The target is integration host factor, actinobacterial type, from an unclassified Rhodococcus.

Target sequence, possibly one domain of the protein: MADVPALTSEERAEAWAKAAAIRKARRDILLAVQTGQLTVSDVLEHAETNAIVSKTWVSALMKALPGADAVWASQILKELSIADNQRIGGLSAKQRQDLLGITTRRWDRGG

Starting nanobody, numbered sequentially rather than by an antibody scheme: QVQLVESGGGSVQAGGSLRLSCAASGYTDFIAIVGWFRQAPGKEREGVAALRVLSNRTYYADSVKGRFTVSLDNAKNTVYLQMNSLKPEDTALYYCAASDSYQVDFSGPGDYDYWGQGTQVTVSA

Folding the sequences together gives this model.
Amino acid sequence: MADVPALTSEERAEAWAKAAAIRKARRDILLAVQTGQLTVSDVLEHAETNAIVSKTWVSALMKALPGADAVWASQILKELSIADNQRIGGLSAKQRQDLLGITTRRWDRGG
Amino acid sequence: QVQLVESGGGSVQAGGSLRLSCAASGYTDFIAIVGWFRQAPGKEREGVAALRVLSNRTYYADSVKGRFTVSLDNAKNTVYLQMNSLKPEDTALYYCAASDSYQVDFSGPGDYDYWGQGTQVTVSA
């Protein structure tokens, strides 16, 4: 397989820093969901306008919810026909609405 | 990097209105909170209003509640501060600031990473 042109050491450092910033931002959004500073609705409303949100896995969002366990998250995704590797930006309008309906009932009562 | 540019400042008579704009550019997807701060001569910088980007939830200092409104236009990456019923004590240099963390005191200037240069608001009696 032919190699791509090598990056300079400065270009590699810049790419690494950008990737690290993206990972931190995604972690901070998911932490904000876990701590109640963001709701599922807040995140899903930005599925098309924020690239970090758009490229986040739906499974990661579900697992960030307070008190959610992995079995429940997997079961809900299967019931809604949402693939394990589905990104938030790829959700259909119906999938998004169904997901909101389920998550709002569970967490809305705690508000 | 995020860059913030304020505009909309000027002089107005008491009771008047001004609308400030804060245009953001660069890596704006990282921005969690945008805040407005002000500083009058000889005084400490104080928080005026803030907006949490993904939720559109807003926060206001008691001195401006009911008179100022912060809002966001995602399409333009711009946050606005609508200032109504202006008073001479609102005279200050107004700053836009942004943080990439949701775990901040929205009124604390030390928690904001990016700052604009400021726009002057002068309210005459």

All structures and all shifts in binding described here are computed predictions, and none has been checked by measurement.

Trial 1 changes the binder's Pro109 to Val in CDR3. The starting nanobody, which is the parent sequence for now, has no reliable modelled pose, so what its residues touch is unknown. Predicted affinity stays about the same. Valine frees the backbone from the proline ring, but the pose remains uncertain and the change is not kept.

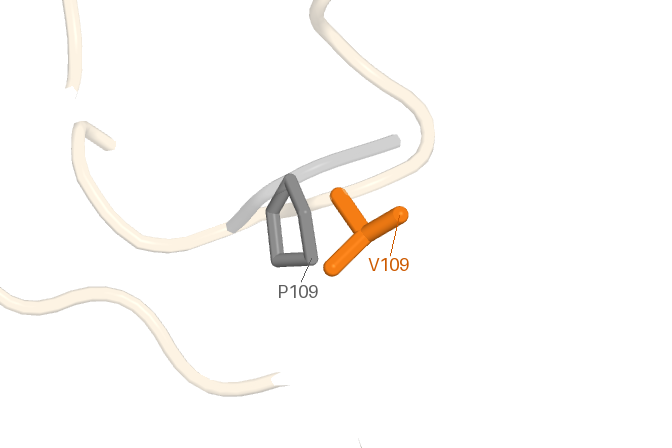
Pro109 to Val, with the old side chain in gray and the new one in orange; target residues, blue in the close-ups, are too distant to appear here. In every panel, a dashed line is a polar contact in that particular model; the description keeps to bonds found in a majority of the models.

Trial 2 changes Leu54 to Phe in CDR2, again with no known contacts for the old residue. Predicted binding is weaker. The variant cannot be placed with confidence either. A rigid aromatic ring may be harder to accommodate than leucine, though that is only a guess.

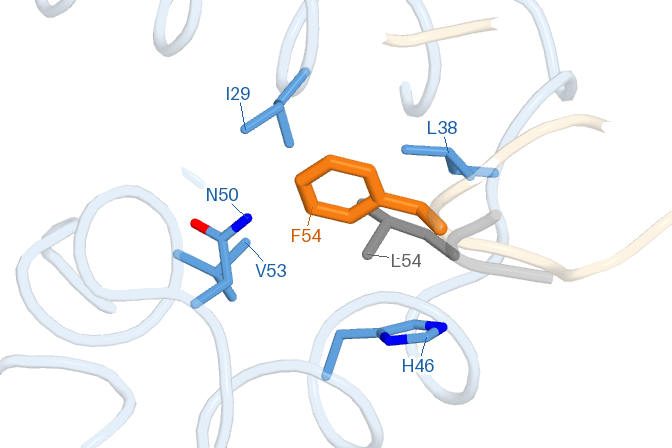
Leu54 to Phe, with target residues Ile29, Leu38, His46, Asn50 and Val53.

Trial 3 combines Leu54 to Val with Tyr102 to Phe in CDR3, neither of which has established partners. The pair gives lower predicted affinity and no dependable pose. One change shortens an aliphatic side chain and the other removes a hydroxyl, and this trial cannot divide the loss between them.

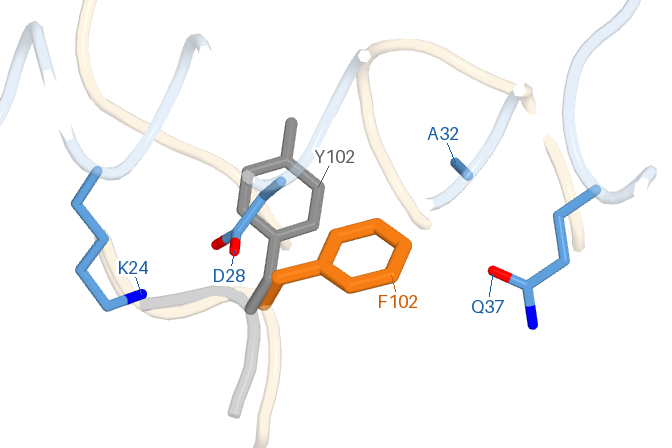
Tyr102 to Phe, with the old binder laid onto the new pose beside target residues Lys24, Asp28, Ala32 and Gln37.

Trial 4 makes the Tyr102 to Phe change alone, on the same unplaced parent sequence. Predicted binding is weaker here too, and the pose is still unresolved. Since only the hydroxyl is missing, that group seems to contribute something. This change could also account for the previous loss, leaving the effect of Val54 unknown.

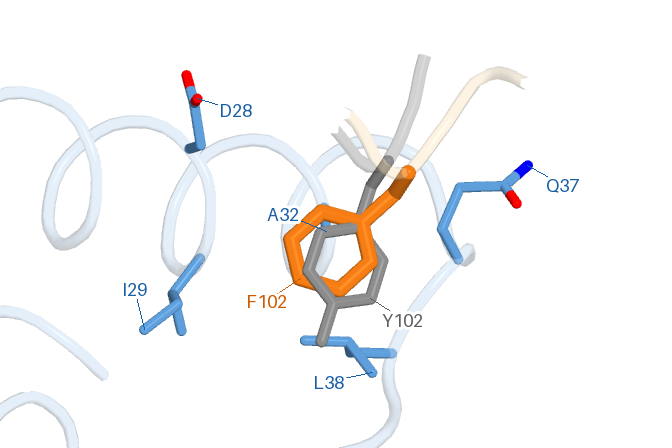
Tyr102 to Phe, with target residues Asp28, Ile29, Ala32, Gln37 and Leu38.

Trial 5 changes Asp29 to Glu in CDR1 and Asp100 to Tyr in CDR3, two acidic residues whose contacts are undefined. Predicted affinity is essentially unchanged, so neither is kept. The variant does settle into a pose, however. The backbone of Glu29 hydrogen bonds to the target's Asn50, the residue rests against the target's Ile52, and Tyr100 grazes the target's Asp28. Having identifiable contacts evidently does not guarantee a gain.

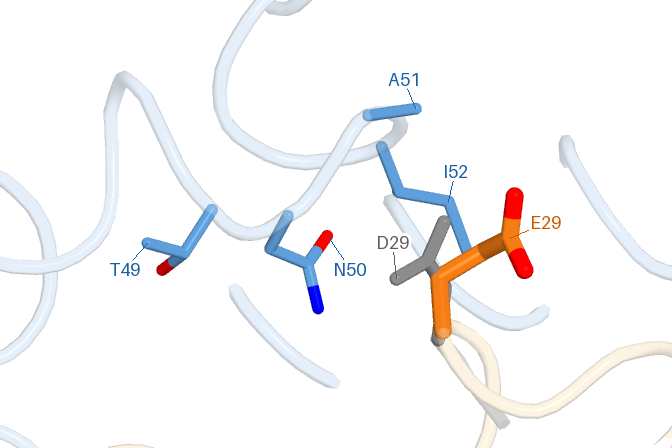
Asp29 to Glu, with target residues Thr49, Asn50, Ala51 and Ile52.

Trial 6 changes Tyr102 to Leu, with the tyrosine's partners still unknown. The result is lower predicted affinity, with no trustworthy pose. Leucine is hydrophobic but has neither ring nor hydroxyl. Together with the phenylalanine result, this suggests that a greasy side chain alone cannot replace tyrosine.

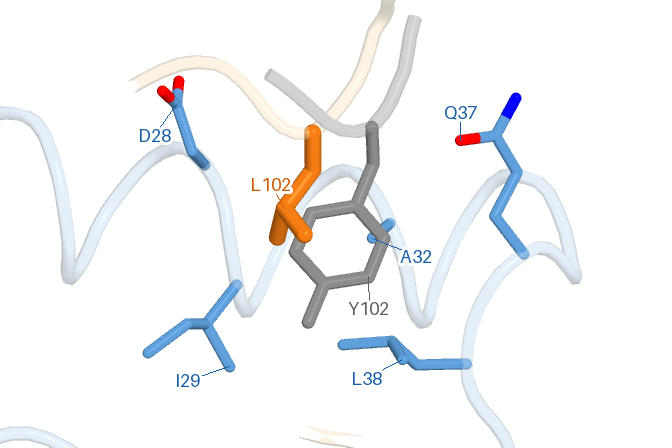
Tyr102 to Leu, with target residues Asp28, Ile29, Ala32, Gln37 and Leu38.

Trial 7 pairs Phe30 to His in CDR1 with Ser55 to Asn in CDR2, neither having assigned contacts. Predicted binding weakens, and the complex stays ill defined. Position 30 becomes more polar and position 55 larger, and either could be responsible.

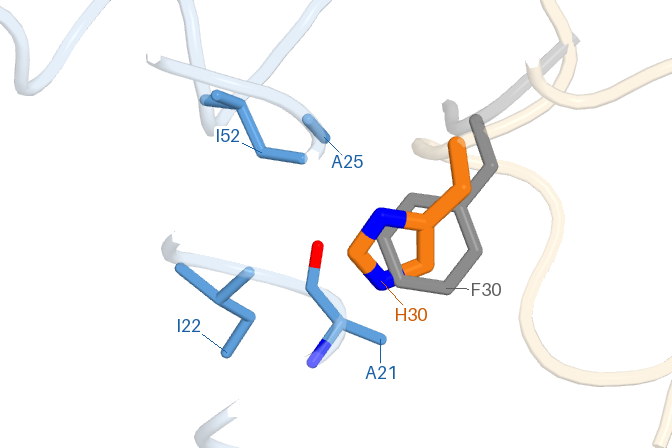
Phe30 to His, with target residues Ala21, Ile22, Ala25 and Ile52.

Trial 8 changes Asp100 to Leu, with no known contacts for the aspartate. Predicted affinity is far higher, and this variant becomes the parent sequence. It has a defined pose, yet Leu100 only brushes the target's Asp28, too little contact to explain the gain. Removing a negative charge near that carboxylate may relieve repulsion, and leucine may also help shape CDR3. Tyr100 removed the same charge and yielded a pose without a gain, so either the replacement's shape matters or the accompanying Glu29 offset a benefit.

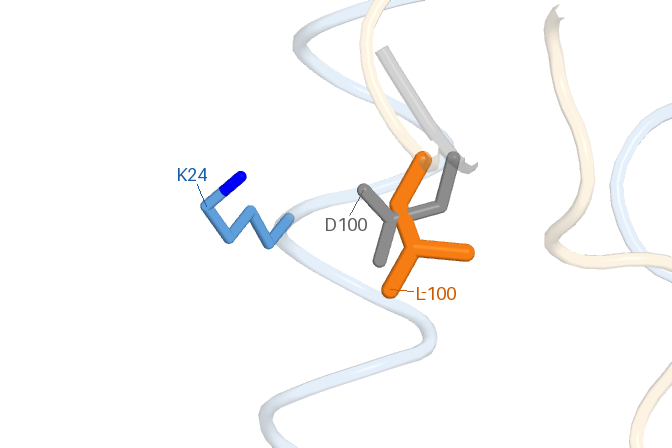
Asp100 to Leu, with target residue Lys24.

Trial 9 changes Ser101 to Asn in CDR3. In the new parent sequence, the serine hydrogen bonds to the target's Asp28. Predicted binding is much weaker, and the model no longer settles on a pose. Asparagine can donate hydrogen bonds too, but its amide is larger and reaches farther than a hydroxyl, so it probably fits poorly this close to the target's helix.

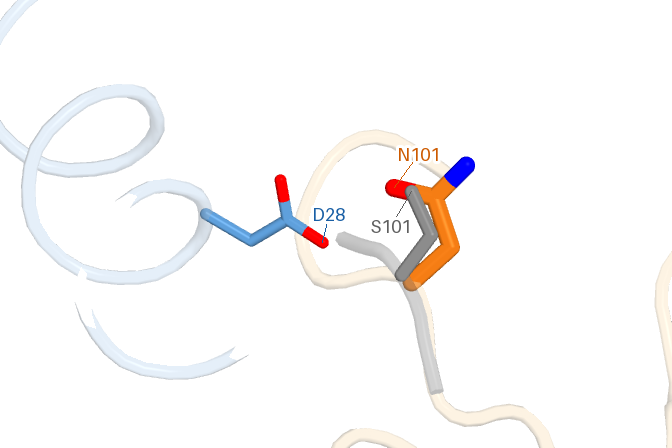
Ser101 to Asn, with target residue Asp28.

Trial 10 changes Phe30 to Ile and Asp105 to Pro. Phe30 lies against the target's Ala21, Ile22 and Ile52, while Asp105 in CDR3 makes no persistent contact. Predicted affinity is higher, and both changes are carried forward. Ile30 now sits on the target's Ala21 and Ala25, Pro105 has no regular partner, and the binder's Leu54 gains packing against the target's Asn50. A compact, branched side chain may suit the shallow surface formed by two alanines, while proline may stiffen CDR3 and also removes a negative charge. Neither is tested alone, so the credit belongs to the pair.

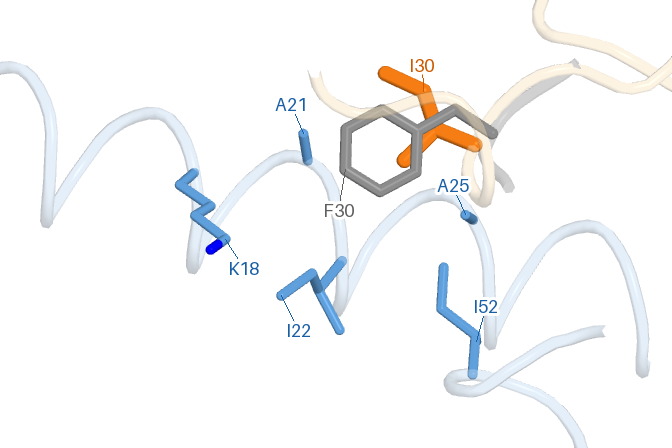
Phe30 to Ile, with target residues Lys18, Ala21, Ile22, Ala25 and Ile52.

Trial 11 changes Val34 to Leu at the end of CDR1, where the valine has no lasting contact with the target. Predicted binding is stronger, and Leu34 joins the parent sequence. The leucine makes no steady contact either, but the binder's Arg57 gains a hydrogen bond to the backbone of the target's Gly36. Residues at this position usually face into the nanobody, so the effect is probably indirect, with a larger side chain adjusting how the loops are supported.

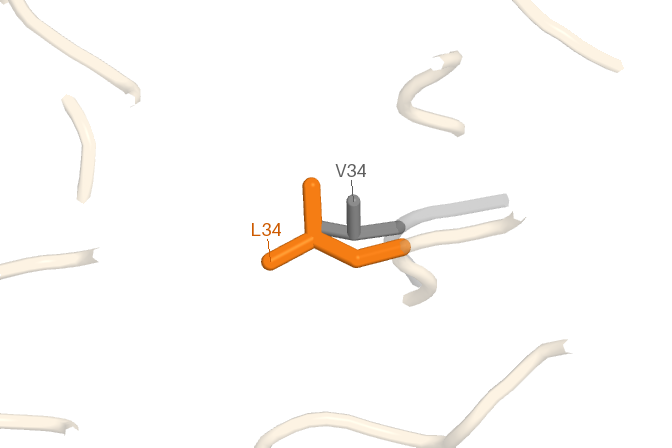
Val34 to Leu, with no target residue near enough to draw.

Trial 12 changes Ser55 to Phe, where the serine sits against the target's Asp42. Predicted affinity falls sharply, and the pose becomes unreliable. The likely problem is a large nonpolar ring forced into a small space beside a carboxylate, which could push CDR2 off the surface.

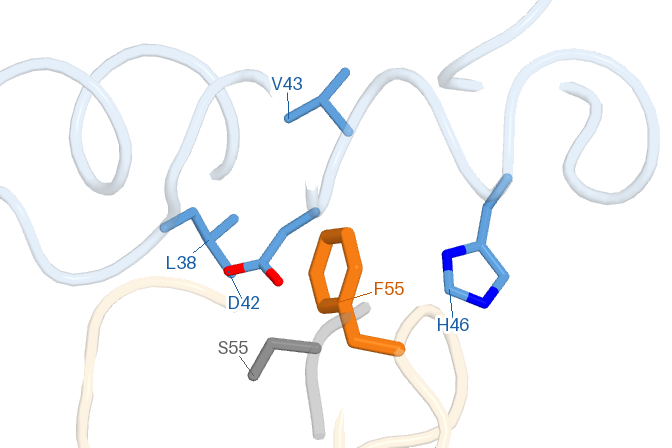
Ser55 to Phe, with target residues Leu38, Asp42, Val43 and His46.

Trial 13 changes Ser107 to Asn at a CDR3 position with no consistent target contact. Predicted binding is about level, and the parent sequence stays as it is. Asn107 also finds no partner, as might be expected of a polar swap outside the interface. The bond from Arg57 to the target's Gly36 disappears without evident cost, so it is unlikely to explain the Leu34 gain by itself.

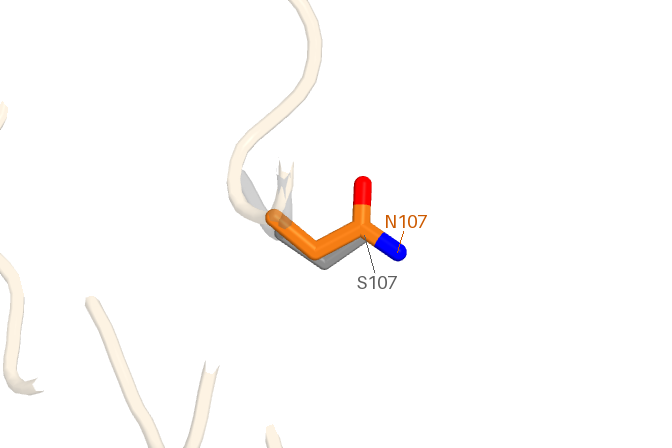
Ser107 to Asn, with no target residue within drawing range.

Trial 14 changes Ser55 to Gly, removing the side chain that meets the target's Asp42. Predicted affinity hardly moves, and the serine is retained. Gly55 only skims the target's Asp42 and His46, and contacts shift around it. The binder's Val53 gains a backbone hydrogen bond to His46, and Ser101 bonds to the target's Asp28, a contact no longer steady in the parent sequence. Leu54 loses its packing on Asn50, Tyr102 its packing on Asp28, and Arg57 its bond to Gly36. Small size appears to matter more at position 55 than the hydroxyl does.

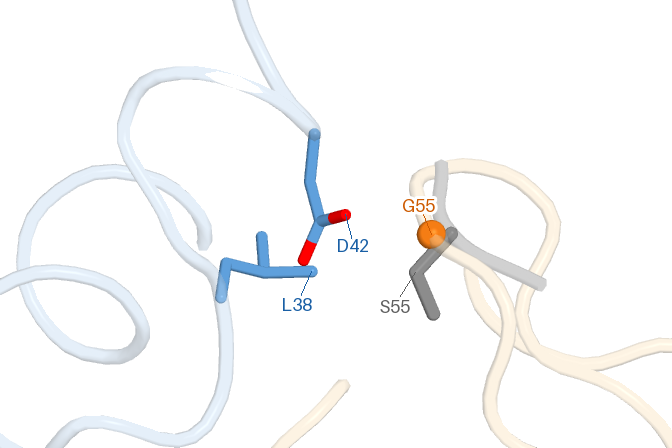
Ser55 to Gly, with target residues Leu38 and Asp42.

Trial 15 changes Ser55 to Tyr, again replacing the serine that rests on the target's Asp42. Predicted binding is far weaker. Tyr55 makes contacts of its own, hydrogen bonding to the backbone of the target's Gln37 and lying against Leu38 and Asp42. However, the binder's Arg52 loses its bond to that same Gln37 backbone, Arg57 loses its bond to Gly36, and the Tyr102 backbone lets go of Asp28. The ring seems to win local contacts by displacing its neighbors, which fits the failure of phenylalanine and the tolerance of glycine.

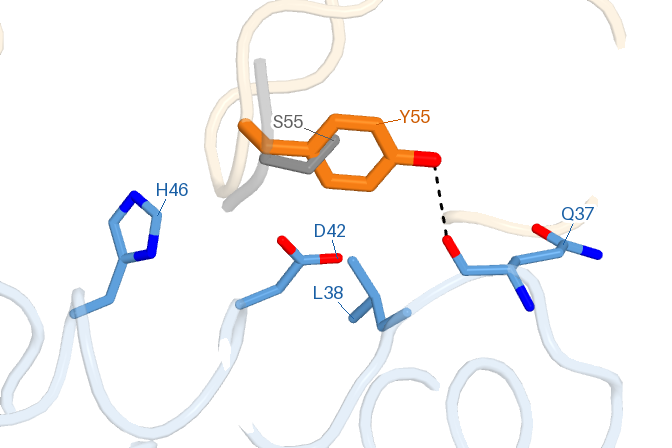
Ser55 to Tyr, with target residues Gln37, Leu38, Asp42 and His46.

Trial 16 changes Gln103 to Asp in CDR3. The glutamine hydrogen bonds to both the backbone and side chain of the target's Asp28 and leans on Leu31. Predicted affinity is lower. Asp103 bonds to the target's Gln37 instead, and the binder's Asp29 picks up packing on Ala51, but the bonds from the Tyr102 backbone to Asp28 and from Arg57 to Gly36 are lost. Aspartate is shorter, lacks the amide's hydrogen bond donor and probably repels Asp28, any of which could loosen the loop's hold.

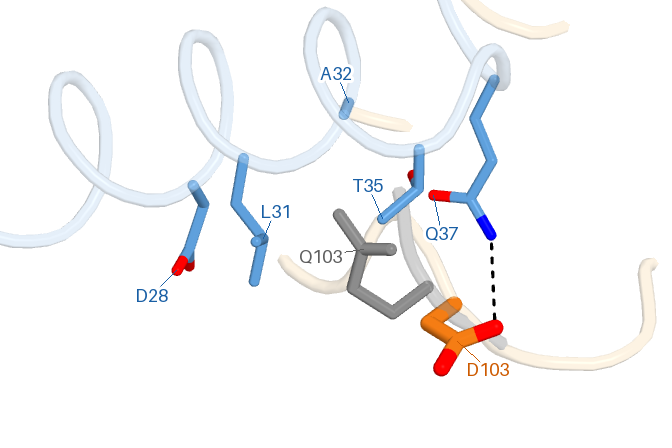
Gln103 to Asp, with target residues Asp28, Leu31, Ala32, Thr35 and Gln37.

Trial 17 changes Gly108 to Arg and Pro109 to Val, two CDR3 residues without stable target contacts. There is no clear difference in predicted binding, and neither is kept. The new residues also lack partners. Elsewhere, the binder's Asp29 gains a hydrogen bond to the backbone of the target's Ala51, while Arg57 loses its bond to Gly36. This stretch seems too far from the target for an added positive charge to help.

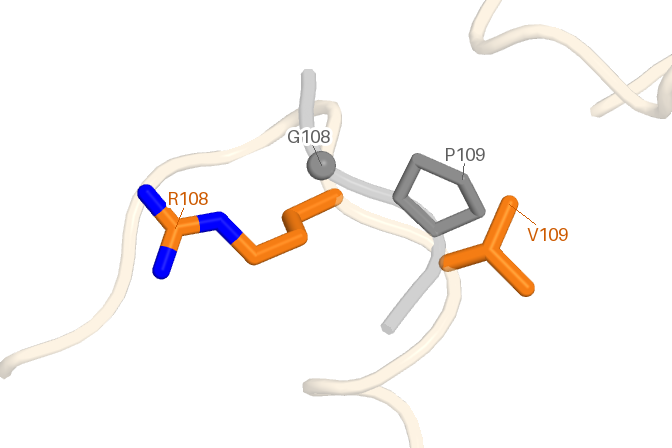
Gly108 to Arg and Pro109 to Val, with no target residue close enough to show.

The best design overall is the parent sequence from trial 11, carrying Phe30 to Ile, Val34 to Leu, Asp100 to Leu and Asp105 to Pro. Its predicted affinity is far higher than that of the start, and its interface is modelled with confidence.

Final sequence: QVQLVESGGGSVQAGGSLRLSCAASGYTDIIAILGWFRQAPGKEREGVAALRVLSNRTYYADSVKGRFTVSLDNAKNTVYLQMNSLKPEDTALYYCAASLSYQVPFSGPGDYDYWGQGTQVTVSA

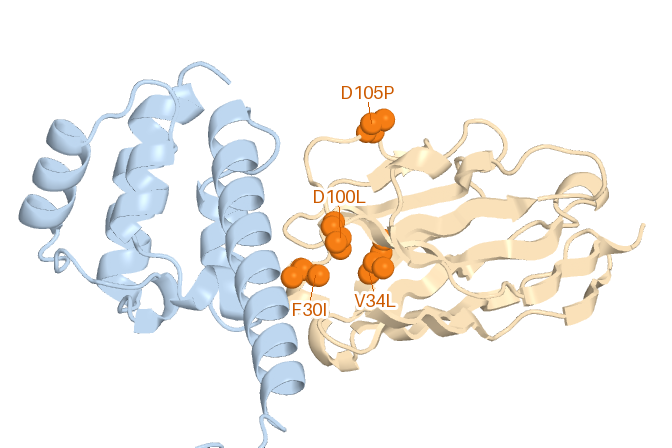
The whole final complex, with the target in pale blue, the binder in pale orange and the side chains that differ from the start as orange spheres.

The predictions favor a binder that meets the target's Asp28 with neutral hydrogen bond donors. In CDR3, Tyr102 bonds to it through the backbone and also covers the target's Ile29, Ala32 and Leu38, while Gln103 bonds to it and rests on Leu31. Tyrosine is preferred over phenylalanine or leucine at 102, serine over asparagine at 101, and leucine over aspartate at 100.

In CDR2, the favored arrangement places Leu54 against the target's Ile29, Leu38, His46, Asn50 and Val53, with a small serine or glycine at 55 beside Asp42. Arg52 and Arg57, never varied here, hydrogen bond to the target loop containing Gly36 and Gln37. In CDR1, Tyr27 and Ile30 supply nonpolar surface for the helix spanning the target's Lys18 to Ala25, and Asp29 contacts Asn50 and Ile52.

Away from direct contact, the predictions favor Leu34, and Pro105 in combination with Ile30, while the changes tried at 107 to 109 make little difference. They argue against aspartate near the target's Asp28, aromatic rings at binder positions 54 and 55, and new contacts that come at the expense of the hydrogen bonds anchoring neighboring residues.